Client: The target is an HPt domain-containing protein from Nonlabens, with this sequence: MKKMTYDLSQIKNISDNDPDFIKMMVDTFVKEMPVDLERLAAAVVEEDRVNVHRFAHKMKPSLELFGLKSHEHAHNLEIWGKEDIQKDINEDFMILHQELENTLIELKRDF

The starting design is a 79-residue minibinder: DALRELESLFRRFERLIEEISRREGELSEEDREYLDDLVDLFDALVDMAEDDADDPETSEMYEEILERAVRKLEKRFFN

Modelled complex:
């Protein structure tokens, strides 16, 4: 049994299973999340705490809505950017990046 | 202009949530889950709109999603 990286339970609930509304929400996610991911990636490379916080914070609610487990990694990145925490954030970012890339492929396939 | 429409929809959403909260004892578990999920959507849209306010295509997408969410909320709780 192949497990998907997303879970549309919340999306289905708020849309009352309206397929046009679900499609619109999926299309918005597929359009916007790659842009935010690229901006986050650049901020991580530059160790730009302000922009790591900004883009991880922005992405986190959408990751939760679509059921991605890596919202936890976005939270870690957000906190690192906001606070003066000394840690290597590359692992959190790589996990988030990999899961989100998989989710985008799956959503484009399924919708 | 799109930002003003979004702000109007955000205010309307907040008023509707407040009105439904006054009926909290009448809400089923399914109704509470629905409201929690809508609050999550609302939070996502607020954060996205703050960063993308000067992109009219993106602002129009957020406005349409929020408008549909508000209409579904009204239909479910106010008919």
């Amino acid at each position: 049994m192949k497990k998907m990286t997303y879970d549309l339970s919340q999306i289905k609930n708020i849309s009352d299973n309206d397929p046009d509304f679900i499609k619109m929400m999926v299309d918005t996610f597929v359009k916007e999340m790659p842009v935010d991911l690229e901006r986050l990636a650049a901020a991580v490379v530059e160790e730009d705490r302000v922009n790591v916080h900004r883009f991880a914070h922005k992405m986190k609610p959408s990751l939760e809505l679509f059921g991605l487990k890596s919202h936890e990694h976005a939270h870690n990145l957000e906190i690192w950017g906001k606070e003066d925490i000394q840690k290597d954030i590359n692992e959190d970012f790589m996990i988030l990046h990999q899961e989100l890339e998989n989710t985008l492929i799956e959503l484009k396939r399924d919708f | 202009d799109a930002l003003r429409e979004l702000e109007s929809l955000f205010r309307r959403f907040e008023r509707l949530i407040e009105e439904i909260s006054r009926r909290e004892g009448e809400l089923s578990e399914e109704d509470r889950e629905y409201l929690d999920d809508l609050v999550d959507l609302f939070d996502a849209l607020v954060d996205m709109a703050e960063d993308d306010a000067d992109d009219p295509e993106t602002s129009e997408m957020y406005e349409e999603i929020l408008e549909r969410a508000v209409r579904k909320l009204e239909k479910r709780f106010f008919n």

How does it sit on the target?

Consultant: Every structure and outcome here comes from prediction, with no measured affinity behind it. The binder uses its second and third helices. On helix 2, Y34, D37, L38 and L41 gather around target I14, while A44 rests on target P61. On helix 3, M61, Y62, E64, I65, R68 and K72 cover target F21, M24 and T28. In the loop between them, D51 and D52 form salt bridges with target R54 and K58.

Each trial is compared with the parent sequence, the best design so far, and only replacements from an improving trial carry forward.

Client: True or false: relative to the starting design, D37N would favor binding.

Consultant: True, by prediction, so N37 enters the parent sequence. Like the aspartate, this helix 2 asparagine lies against target Q10 and I14 and hydrogen bonds to target N13. Elsewhere, binder D51 gains a salt bridge to target R39. A neutral amide may suit the edge of a hydrophobic patch better than a charge, though the unchanged local contacts don't explain the gain.

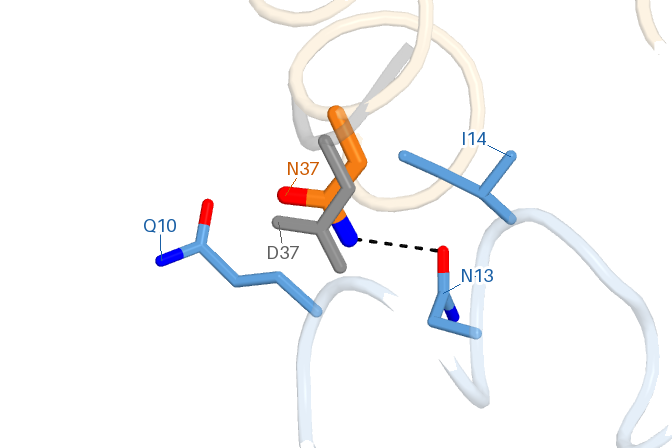
D37N is shown with the old side chain in gray, the new one in orange, and target Q10, N13 and I14 in blue. In every panel, a dashed line is a polar contact in that particular model; only those that persist from model to model count as bonds in the text.

Client: Weaker or stronger: the binder with D52N?

Consultant: Far weaker, the prediction says. In the parent sequence, this loop aspartate pairs with target R39 and K58, despite the like charge of target E32 nearby. With asparagine, the binder cannot be placed reliably. The negative charge may help anchor the loop.

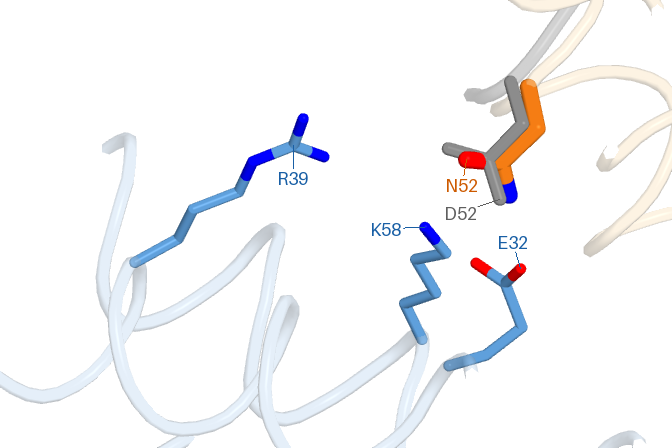
D52N appears beside target E32, R39 and K58.

Client: Classify the effect of K72F on affinity: enhancing, neutral, or detrimental?

Consultant: Predicted to be severely detrimental. The helix 3 lysine touches target S15 and F21 and forms a salt bridge with target D18. Phenylalanine cannot keep that bridge, which may matter in this parent sequence, but the variant yields no dependable binding arrangement to inspect.

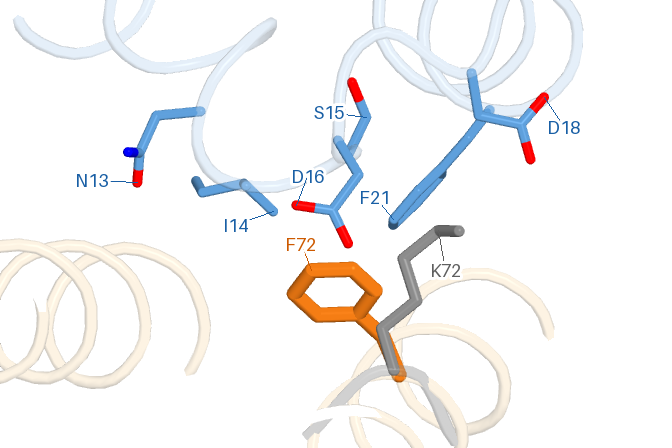
The K72F variant is laid onto the earlier design's pose, near target I14, S15, D16, D18 and F21.

Client: How would you rate N37M as a modification to binding?

Consultant: Very harmful, going by the prediction. Methionine cannot reproduce the asparagine's hydrogen bond to target N13, and the binder's placement becomes uncertain. Since aspartate and asparagine both make that bond, this position seems to suit a short polar side chain.

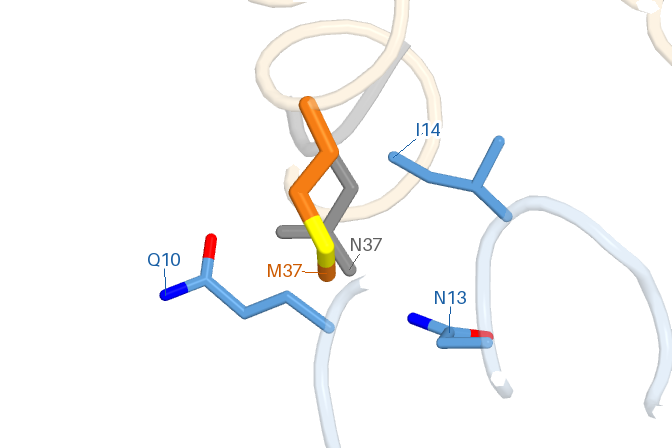
N37M is shown with target Q10, N13 and I14.

Client: True or false: T58E would favor binding over the parent sequence.

Consultant: False; predicted binding is about the same. On helix 3, threonine's hydrogen bond to target E32 gives way to two neighboring negative charges. However, binder Y62 now hydrogen bonds to that same glutamate and binder M48 leans against it, perhaps offsetting the repulsion.

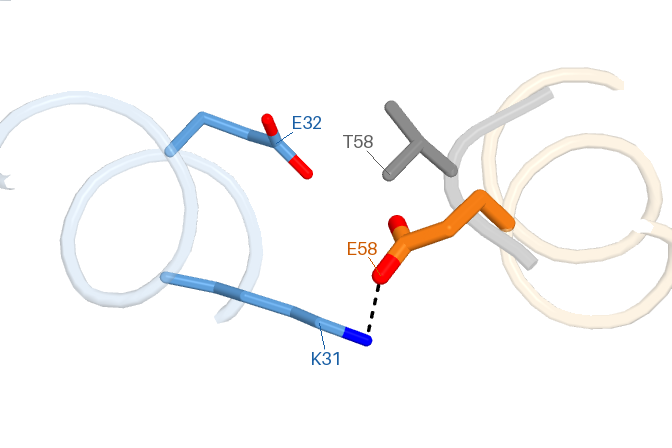
T58E sits next to target K31 and E32.

Client: Is the binder weaker or stronger with A44I?

Consultant: Weaker, as modelled. The helix 2 alanine touches target P61, and isoleucine extends to target S62 and L65 as well. Yet binder N37 loses its hydrogen bond to target N13, and binder D51 its salt bridge to target R54. The branched side chain may disturb the fit farther along the interface.

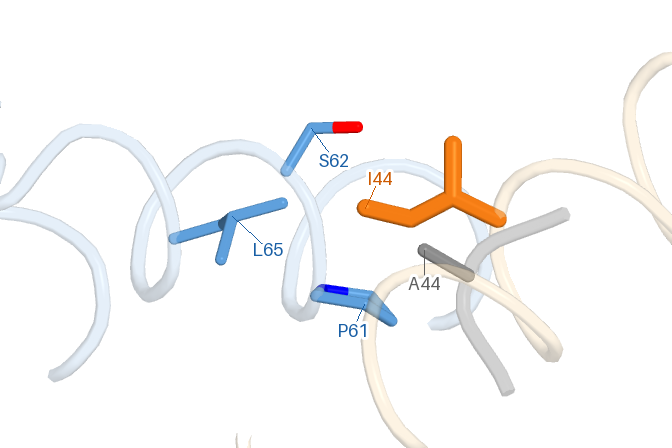
A44I faces target P61, S62 and L65.

Client: Is E64D enhancing, neutral, or detrimental for affinity?

Consultant: Neutral in the prediction. Either acid at this helix 3 position contacts target M24, and the other contacts hold steady. Glutamate's extra length appears to contribute little.

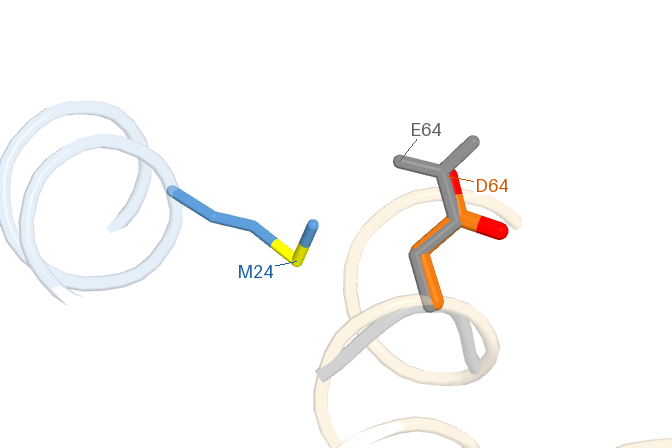
E64D is shown against target M24.

Client: Rate L38E as a change to binding.

Consultant: It is expected to be very harmful. The helix 2 leucine sits against target I14, whereas glutamate only grazes target N13. The binder shifts, and its Y34 no longer rests against target N13 and I14. Putting a carboxylate against a hydrophobic side chain means shedding water without a compensating partner, which probably unsettles this cluster.

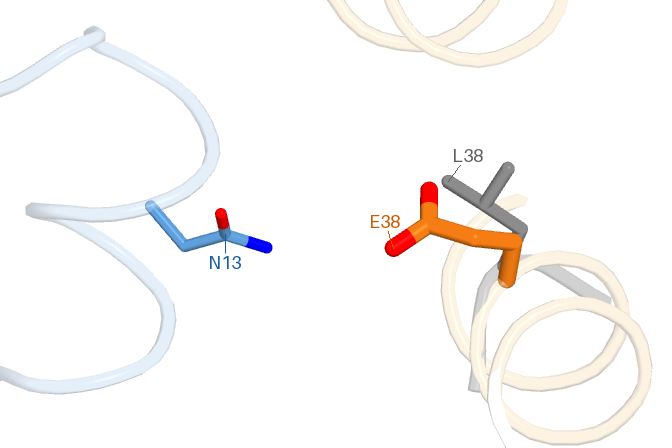
L38E appears near target N13, with the old binder laid onto the new pose.

Client: True or false: L41W together with D51Y would favor binding.

Consultant: False; the pair is predicted to disfavor it. On helix 2, tryptophan keeps leucine's contacts with target I14 and L65, but nearby binder N37 comes away from target Q10 and I14. In the loop, tyrosine lies against target R54, H57 and K58, giving up aspartate's salt bridges to target R39, R54 and K58. Added bulk or lost charge could be responsible, and this trial cannot separate them.

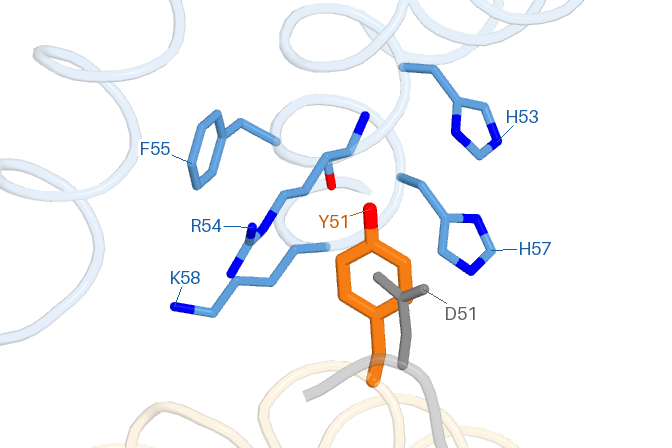
D51Y is shown near target R54, H57 and K58, with the old binder laid onto the new pose.

Client: Weaker or stronger: the binder with D51G and Y62F?

Consultant: Neither, by prediction. Glycine gives up the loop aspartate's salt bridges and makes no lasting target contact. On helix 3, phenylalanine keeps tyrosine's contact with target T28 and adds target E32, while binder N37 and D40 gain hydrogen bonds to target Q10. Either those bridges are dispensable or the other changes make up for them.

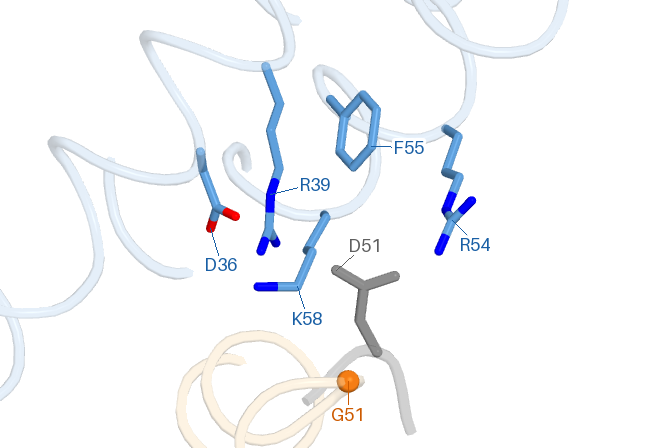
D51G appears with target D36, R39, R54, F55 and K58.

Client: How would you classify R68Y: enhancing, neutral, or detrimental?

Consultant: Strongly detrimental to computed affinity. Both helix 3 side chains cover target F21 and M24, but arginine's salt bridge to target D18 becomes a hydrogen bond from tyrosine. Binder N37 also loses its hydrogen bond to target N13. Arginine plausibly fits because it offers both a nonpolar stem for the patch and a positive tip for the acid beside it.

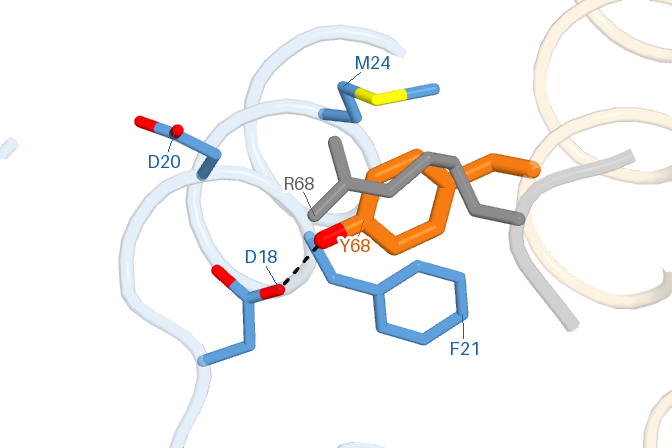
R68Y is shown among target D18, D20, F21 and M24.

Client: What rating does A69Y get for binding?

Consultant: Harmful, as modelled. This helix 3 alanine only brushes target F21. Tyrosine reaches target I14, but the binder moves and its Y34 loses its packing against target N13 and I14. The large ring may compete for a surface that helix 2 already occupies.

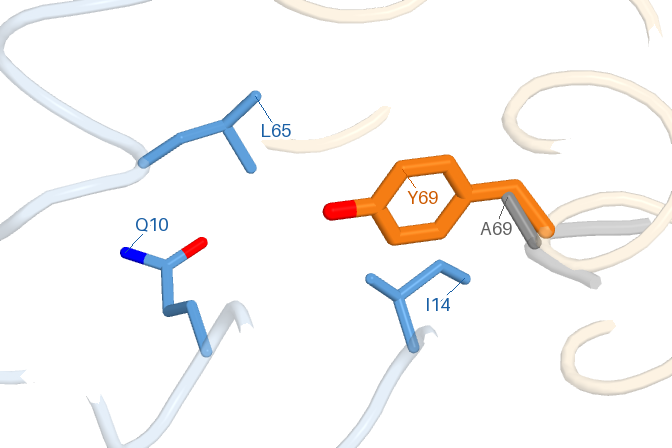
A69Y appears near target Q10, I14 and L65, with the old binder laid onto the new pose.

Client: True or false: relative to the parent sequence, D47E would favor binding.

Consultant: True in the prediction, and E47 joins N37 in the parent sequence. The helix 2 aspartate scarcely reaches target H57 and P61. Glutamate hydrogen bonds to target H57 and lies along target K58 and P61, so one extra methylene seems to close the gap while preserving the charge. Binder N37 and D40 also gain hydrogen bonds to target Q10.

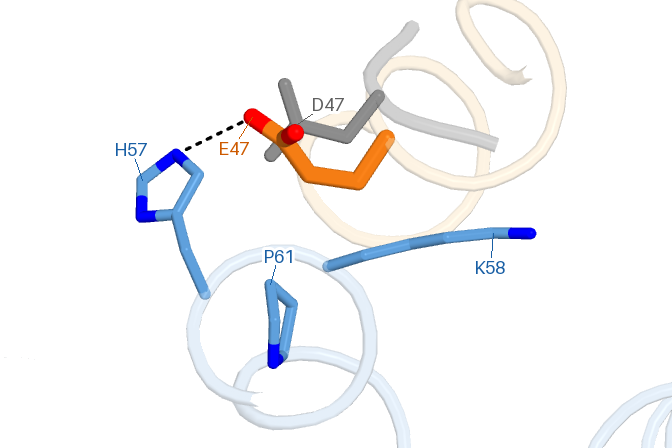
D47E faces target H57, K58 and P61.

Client: Does the binder come out weaker or stronger with A53L and K72F?

Consultant: Stronger, by prediction, so both replacements carry forward. Binder position 53, in the loop, has no persistent target contact as alanine or leucine. At binder position 72, phenylalanine gives up lysine's salt bridge, here with target D16, keeps target S15 and F21, and adds target I14. Binder L45 also settles against target M25.

The ring plausibly extends the hydrophobic interface, yet K72F alone fares far worse in the earlier parent sequence. The difference may come from A53L, D47E or both, and the contacts don't settle which.

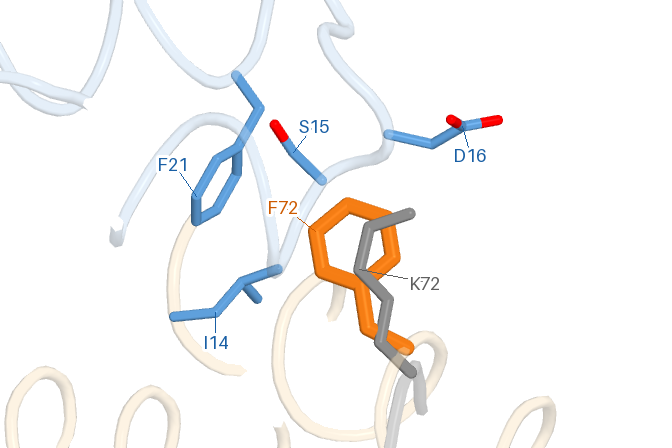
K72F is shown with target I14, S15, D16 and F21.

Client: Classify M61R for affinity: enhancing, neutral, or detrimental?

Consultant: Neutral, as computed. The helix 3 methionine rests on target T28, while arginine only skims target D27 and T28. That packing appears to matter little, perhaps because the position is exposed enough to leave a charge in water.

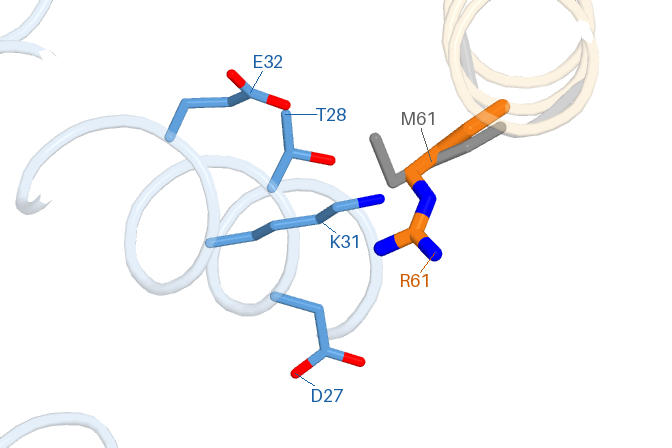
M61R sits near target D27, T28, K31 and E32.

Client: Rate M48I combined with M61R.

Consultant: Harmful to predicted binding. On helix 2, methionine's packing against target T28 gives way to glancing contacts from isoleucine. Binder R61 now hydrogen bonds to target T28 but lies near the positive target K31, and binder L45 loses target M25. Since M61R alone is neutral, suspicion falls on M48I or the combination. Isoleucine may lack methionine's reach and flexibility.

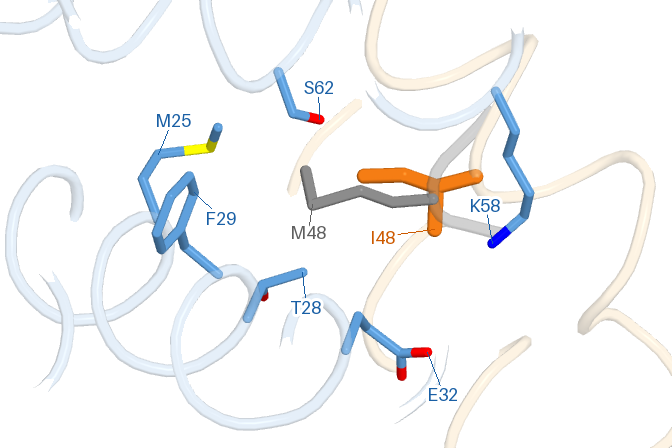
M48I is shown among target M25, T28, F29, E32, K58 and S62.

Client: True or false: L41F would favor binding to the target.

Consultant: False; it is predicted to disfavor binding heavily. Leucine fits against target I14 and M25, whereas the phenylalanine variant has no trustworthy placement. Both are hydrophobic, so size or shape is the likelier problem, which would also fit the poorer result of the pair containing L41W.

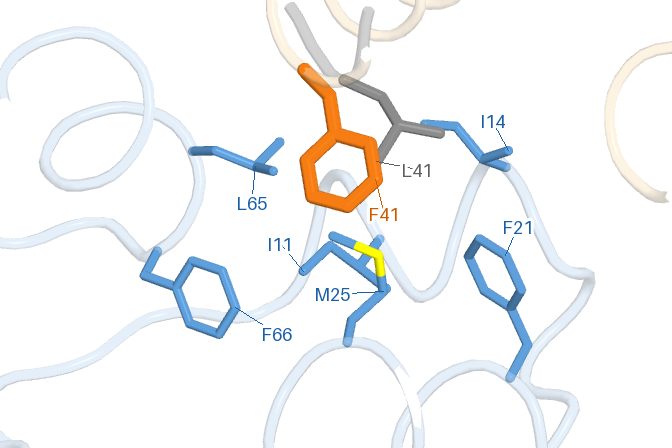
The L41F variant is laid onto the earlier design's pose, near target I14, F21, M25 and L65.

Client: Weaker or stronger: L41F together with M61R?

Consultant: Far weaker, as modelled. Phenylalanine keeps leucine's contacts with target I14 and M25 and adds target F21 and L65. Meanwhile, binder L45 loses target M25, and binder D40 loses its hydrogen bond to target Q10. Arginine trades methionine's contact with target T28 for a place near the like-charged target K31. The single replacements point to L41F as the main cause, perhaps through crowding despite its added contacts.

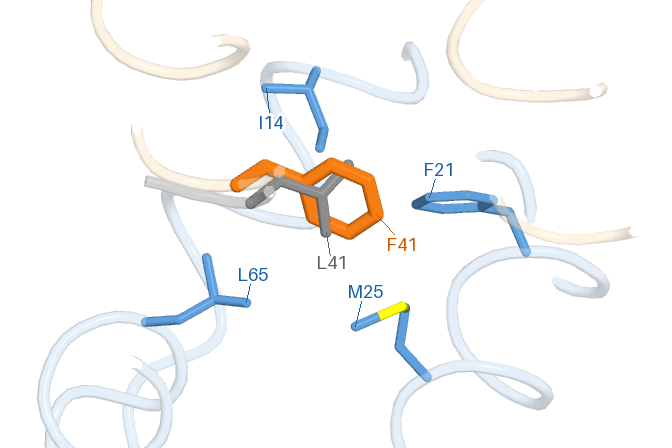
L41F appears with target I14, F21, M25 and L65.

Client: Is the effect of L45E enhancing, neutral, or detrimental?

Consultant: Detrimental to predicted affinity. The helix 2 leucine contacts target M25, while glutamate ends up near the negative target E32. The binder shifts, breaking the hydrogen bonds from its Y34 to the backbone of target I14 and from its N37 to target N13. Lost hydrophobic contact and charge repulsion may both contribute.

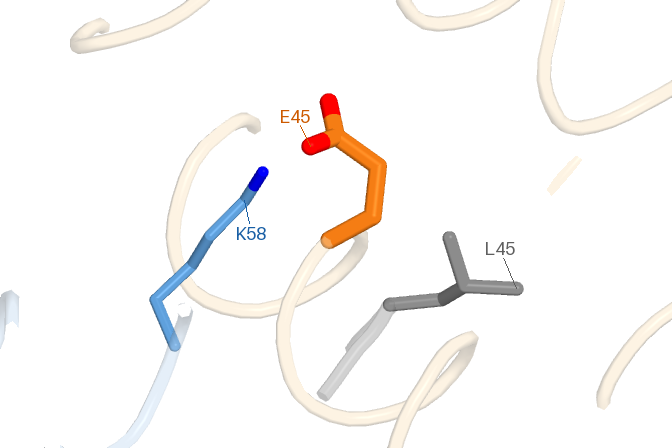
L45E is shown near target K58, with the old binder laid onto the new pose.

Client: Which design is best overall?

Consultant: The one carrying D37N, D47E, A53L and K72F. It is predicted to be far better than the start, with a confidently modelled interface. Its sequence is: DALRELESLFRRFERLIEEISRREGELSEEDREYLDNLVDLFDALVEMAEDDLDDPETSEMYEEILERAVRFLEKRFFN

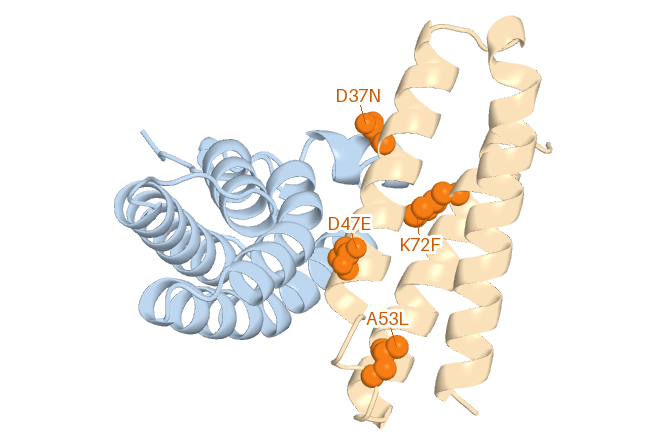
The final complex shows the target in pale blue and the binder in pale orange, with the side chains changed by D37N, D47E, A53L and K72F as orange spheres.

Client: What does this target want from a binder?

Consultant: The predictions favor closely fitted nonpolar side chains over target I14, F21, M24, M25 and L65. On the binder, that means leucines at 38, 41 and 45, with small alanines at 44 and 69. Binder Y34 and I65 also cover this surface, though no trial tests them. Binder F72 extends the coverage, but is favored only in the design that also has E47 and L53.

Around that core, they favor polar groups with suitable reach: binder N37 for target Q10 and N13, binder E47 along target K58 and P61, and binder R68 for target D18. They also favor keeping the binder's acidic D52 and probably its flexible M48. Binder positions 58, 61 and 64 tolerate the single replacements tried, without gain.

The changes to avoid in the binder are acids at 38 or 45, added bulk at 41, 44 or 69, methionine at 37, asparagine at 52 and tyrosine at 68. A larger side chain can touch more of the target and still lower predicted affinity, so judge each replacement by what happens across the whole interface.